# Engineering a minibinder against a Bdellovibrio DUF192 protein

The target was a DUF192 domain-containing protein from Bdellovibrio, and the sequence used may represent a single domain of it. Its binding site consisted largely of loops, with contributions from strands and short helical segments, and mixed aromatic side chains with polar groups.

Target sequence: MFAGLSLVLSPQAFAAKEFSKKKVTLGSKTFVVEIAETPDQHERGLMFRSQMGEDEGMLFIFKNEETRFFWMKNTLIDLSIGYFDKSLKLIDVKEMKSGRGVPDSALPSYASAQPAKYALEMNKGWFDKNKIKIGSKLKIH

Starting minibinder, 71 residues: DMTKEEMIAALKKMLKSKKISPELRKEIRETLKAVKATKHFPKAKPPGRVLDLSDVVKRLIKRVKKAEAAQ

The binder met this site with helix 2, helix 3 and the loop between them, all of which touched the target's Phe69 or Trp71. In each round, a script made substitutions in the working design, the best sequence up to that point. All structures and binding effects described here were computed predictions rather than measurements.

## Round 1: V56R

Binder Val56, in helix 3, rested against target Phe69. Its replacement by arginine was predicted to be deleterious, and the starting design was retained. The variant could not be placed reliably on the target, but a long, charged side chain probably fitted poorly where a compact hydrophobic one had met the ring.

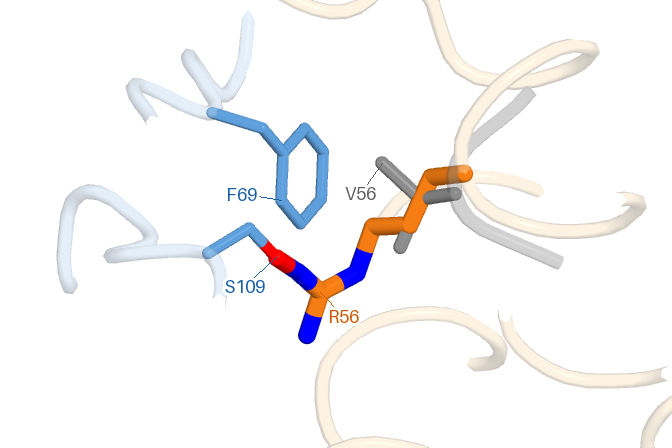
V56R near target Phe69 and Ser109, with the old side chain in gray, the new one in orange and target residues in blue. These views use one predicted model apiece and draw its polar contacts as dashes; the description keeps to bonds found in a majority of the models.

## Round 2: G48H and R49M

Both substitutions fell in the binder's loop, where Gly48 made a backbone hydrogen bond to target Trp71. Binder Arg49 paired its backbone with target Glu43 and Trp71, lay against Met47, hydrogen-bonded to Thr75 and formed a salt bridge with Glu121.

The pair was expected to hurt binding and was discarded. No dependable model of the complex emerged. Histidine may have crowded a position suited to glycine, and methionine could not supply arginine's charge, but their effects were not separated.

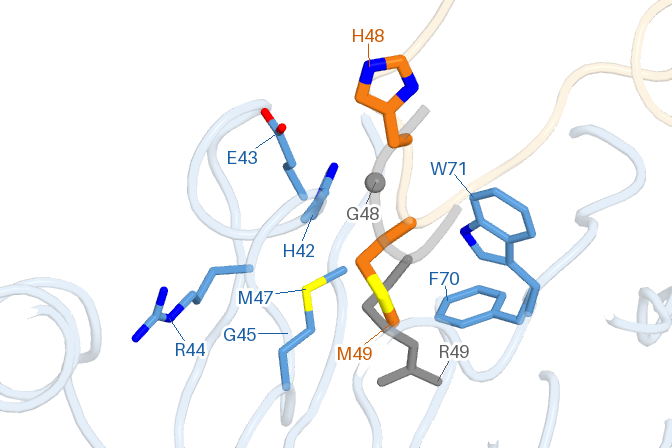
G48H and R49M among target residues including Glu43, Met47 and Trp71.

## Round 3: K62E

This substitution reversed the charge of binder Lys62, a helix 3 residue with no persistent target contact. It was predicted to be neutral and was not adopted. Glutamate found no partner either, suggesting that charge mattered little here.

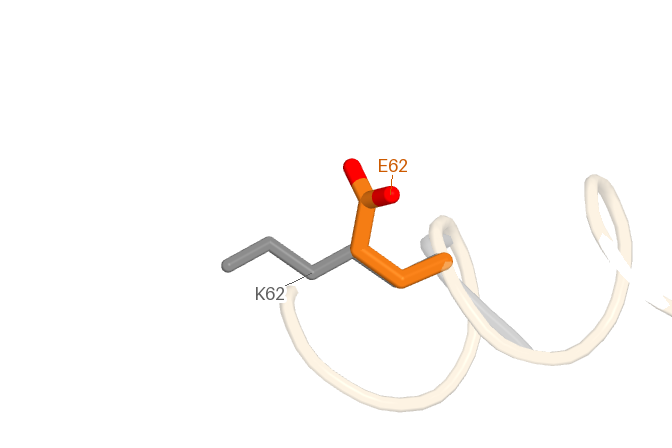
K62E, with no target residue near enough to show.

## Round 4: R49I and L51W

Isoleucine replaced binder Arg49, the salt-bridge partner of target Glu121. Tryptophan replaced binder Leu51, a loop residue that paired its backbone with target Phe69 and leaned on Trp71.

The combination was predicted to be deleterious, so the starting design stood. The variant's binding geometry was uncertain. Loss of arginine's polar interactions would fit both this result and round 2, although the bulky tryptophan could also have been responsible.

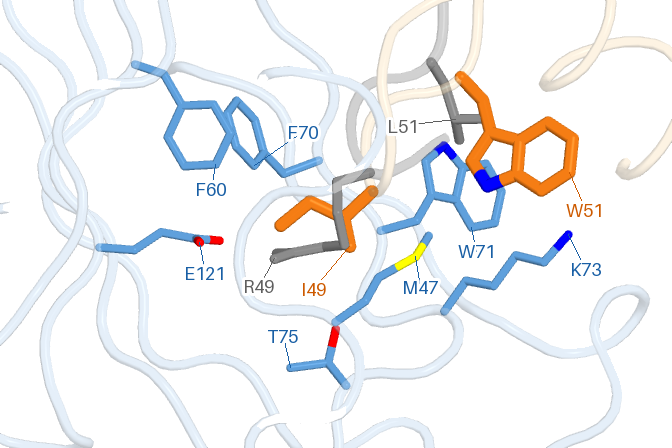
R49I and L51W with target residues including Trp71, Thr75 and Glu121.

## Round 5: A37I and D52T

Neither Ala37, in the binder's helix 2, nor Asp52, in its loop, consistently touched the target. Changing them to isoleucine and threonine was predicted to be strongly beneficial, and the variant became the working design.

Binder Ile37 now reached target Pro115, while Thr52 made no lasting contact. The larger side chain plausibly extended the hydrophobic interface onto the proline ring, but neither substitution was tested alone.

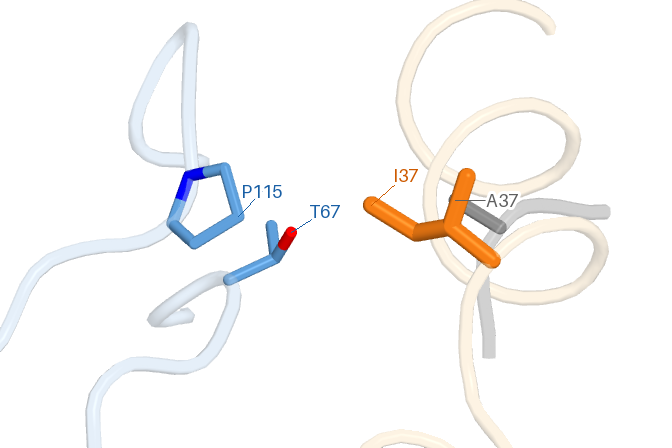
A37I beside target Thr67 and Pro115.

## Round 6: T38A

Binder Thr38, in the loop just after helix 2, had no stable contact with the target. Alanine here was expected to help greatly and was carried forward. It made no regular contact either, so direct interactions did not explain the gain. It may have favored a more suitable conformation at the end of the helix.

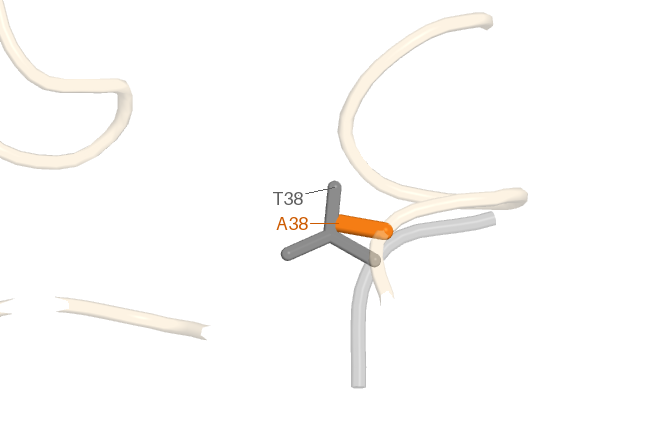
T38A, with no target residue within drawing distance.

## Round 7: E27S and L51D

Binder Glu27, in helix 2, lay against target Pro108 and hydrogen-bonded to Ser109, while binder Leu51 engaged target Phe69 and Trp71. Substituting serine and aspartate was predicted to be strongly deleterious, and both were rejected.

Binder Ser27 no longer held the target. Asp51 kept the backbone pairing, still touched target Trp71 and added a hydrogen bond to it. Elsewhere, binder Lys39 and His40 gained bonds to target Glu66, but binder Glu30, Lys33 and Arg59 lost their links to target Lys94, Ala113 and Asp104, respectively. Looser helix contacts and a charge beside the aromatic rings probably outweighed the new bonds.

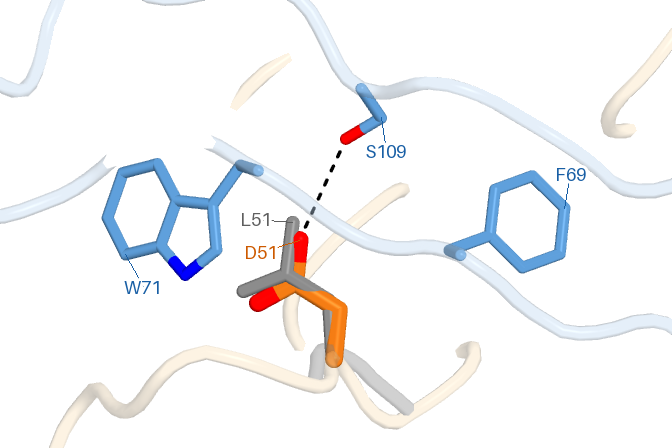
L51D with target Phe69, Trp71 and Ser109.

## Round 8: R49K, L53F and K66I

Binder Arg49 held the loop's polar network. In helix 3, Leu53 contacted target Phe69, and Lys66 only grazed target Ser105. The three substitutions together were expected to hurt severely and were dropped.

Lys49 preserved arginine's contacts, Phe53 still met target Phe69, and Ile66 had no regular partner. Helix 2 contacts shifted, however: binder Thr31 replaced Ala34 against target Phe69, and the Glu30 and Lys33 links disappeared. The larger Phe53 might have displaced that helix, although no single cause was isolated.

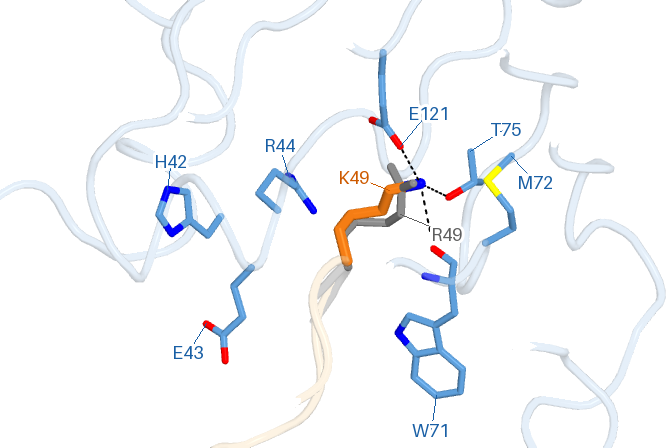
R49K among target residues including Glu43, Trp71, Thr75 and Glu121.

## Round 9: D55V and K58L

Binder Asp55 and Lys58, charged residues of helix 3 without sustained target contacts, became valine and leucine. The pair was predicted to be beneficial and entered the working design. Neither new residue engaged the target, so any advantage was presumably indirect, perhaps through packing within the binder.

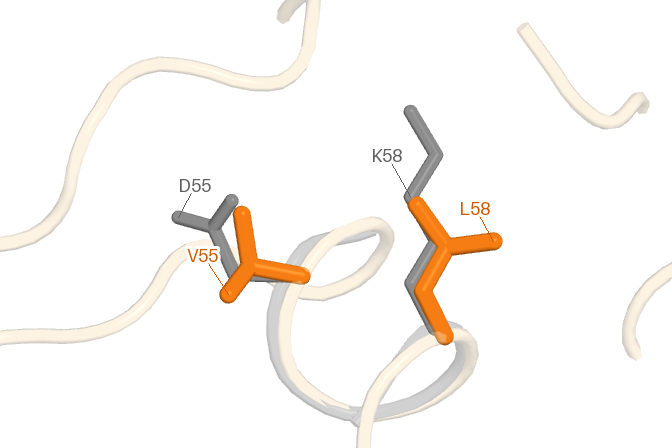
D55V and K58L, with no target residue close enough to appear.

## Round 10: K62E

The charge reversal at binder Lys62, still without a target partner, was repeated in the updated design. It was again predicted to be neutral and was left out. Glu62 stayed unengaged, and a new hydrogen bond from binder Lys66 to target Ser105 brought no evident advantage.

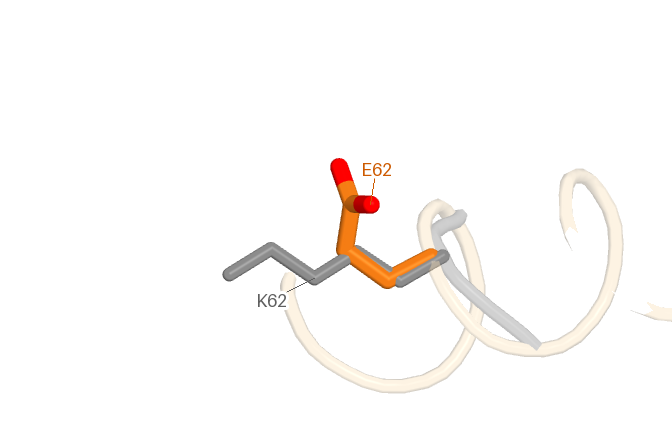
K62E in the updated design, with no target residue in range.

## Round 11: I28V and K66A

Binder Ile28, in helix 2, had no persistent target contact, and Lys66 merely brushed target Ser105. Shortening both was expected to make little difference, and the working design was unchanged. Neither replacement held the target, consistent with peripheral roles for these positions.

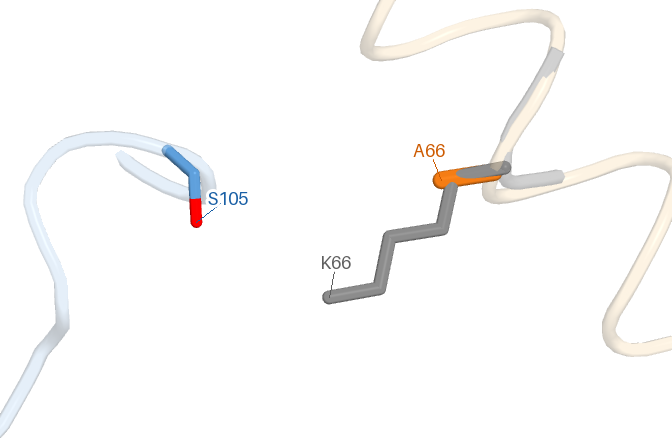
K66A near target Ser105.

## Round 12: E27L and L51A

Leucine replaced binder Glu27, the partner of target Pro108 and Ser109, and alanine replaced binder Leu51, which rested on target Trp71. This variant was predicted to be strongly deleterious and was set aside.

Leu27 touched target Ser109 without hydrogen bonding, while Ala51 retained its backbone pairing but fell short of the tryptophan. The binder's Glu30 and Lys33 links were lost again. As in round 7, both positions changed together, so the penalty could have reflected missing hydrogen bonds, the missing leucine at position 51, or both.

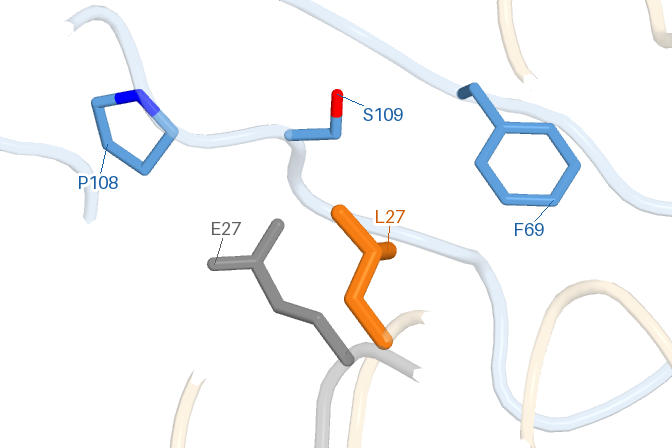
E27L with target Phe69, Pro108 and Ser109.

## Round 13: K66A

Binder Lys66, with its glancing approach to target Ser105, was now changed to alanine alone. The predicted effect was neutral, and lysine was kept. Alanine made no lasting contact, supporting the inference that this interaction was dispensable.

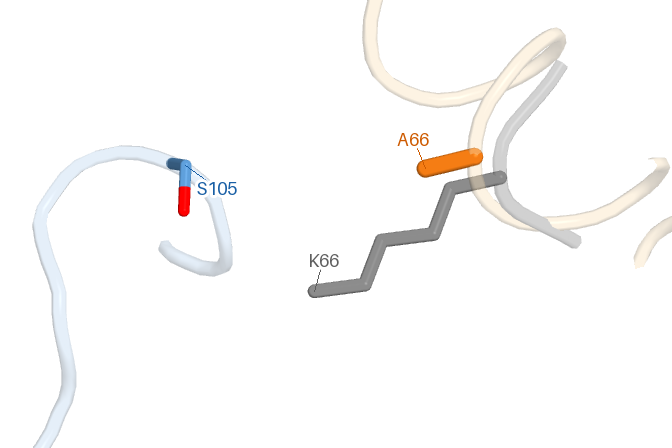
The single substitution K66A beside target Ser105.

## Round 14: I28V, K45V and S54Q

These substitutions lay in the binder's helix 2, loop and helix 3, respectively, at positions lacking stable target contacts. Together they were expected to help, and all three joined the working design.

The new residues also lacked such contacts, leaving the gain unexplained. I28V had appeared in the neutral pair of round 11, which hinted that K45V or S54Q mattered more.

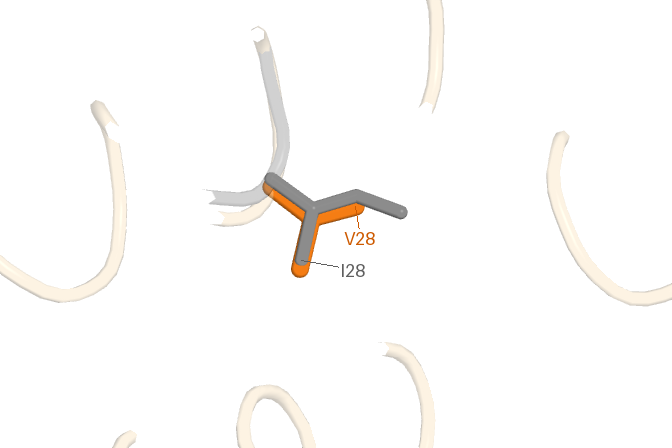
I28V, with no target residue near enough to draw.

## Round 15: E27I, V56I and R59P

Binder Glu27 engaged target Pro108 and Ser109, and binder Val56 met target Phe69. Arg59, in the binder's helix 3, lay across target Trp71 and hydrogen-bonded to the backbones of Asp104 and Leu107. The triple substitution was expected to hurt greatly and was rejected.

Ile56 still contacted target Phe69, but Ile27 and Pro59 lost their hold, and binder Glu30 lost its salt bridge. The missing polar anchors were a likely cause. Proline, which lacks a backbone amide hydrogen, may also have distorted the helix.

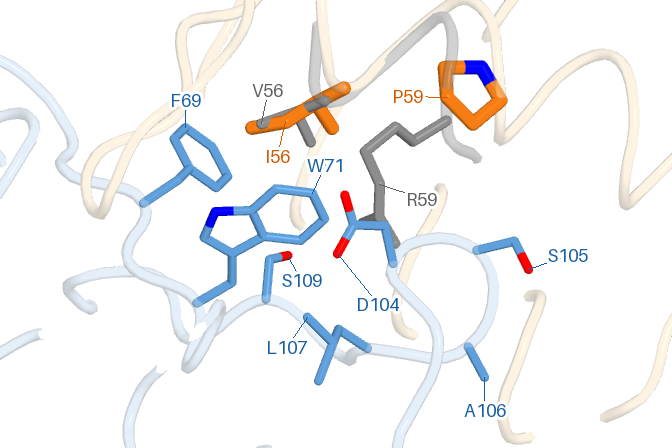
R59P and V56I with target residues including Phe69, Trp71, Asp104 and Leu107.

## Round 16: V55D and E68Q

In the binder's helix 3, Val55 reverted to aspartate and Glu68 became glutamine. Neither had consistently touched the target. The pair was predicted to be deleterious and was not kept.

The replacements made no regular contacts, but binder Lys39 and His40 lost their backbone bonds to target Glu66, and His40 left target Asn64. Together with round 9, this suggested an indirect preference for valine at position 55, although that position was never varied alone.

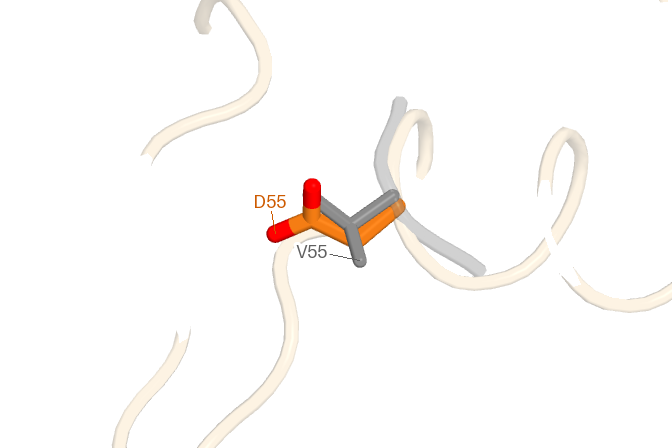
V55D, with no target residue close enough to show.

## The final design and what the target favors

The best design came from round 14 and carried I28V, A37I, T38A, K45V, D52T, S54Q, D55V and K58L. Together these were predicted to be strongly beneficial relative to the start, and the interface was modelled with confidence.

Final sequence: DMTKEEMIAALKKMLKSKKISPELRKEVRETLKAVKIAKHFPKAVPPGRVLTLQVVVLRLIKRVKKAEAAQ

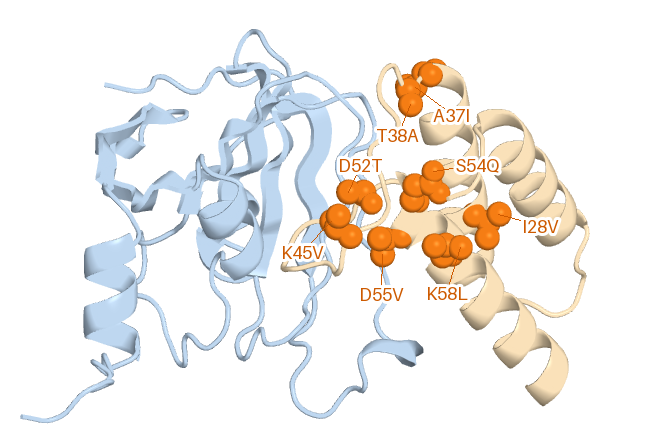
The final complex, with the target in pale blue, the binder in pale orange and side chains that differ from the start as orange spheres.

The predictions favored preserving the binder's central loop: Pro47 and Gly48 against target Trp71, Arg49 reaching target Thr75 and Glu121, Val50 among target Phe60, Phe62 and Phe70, and Leu51 on Trp71. Around target Phe69, they favored the binder's modest aliphatic side chains Ala34, Leu53 and Val56. Some of these positions were never varied, so their roles rested on modelled contacts alone.

Polar anchors flanked this core, with binder Glu27 bonding to target Ser109 and binder Arg59 to the backbones of target Asp104 and Leu107. Binder Glu30, Lys33 and His40 added links to target Lys94, Ala113 and Glu66, respectively.

Predicted gains came from outside the core, in variants carrying hydrophobic Ile37 against target Pro115, a small Ala38, and uncharged replacements at noncontacting positions. Binder positions 62 and 66 tolerated glutamate and alanine, respectively. The predictions disfavored arginine at position 56 and every combination that replaced binder Glu27, Arg49, Leu51 or Arg59, even when a replacement kept the original contacts.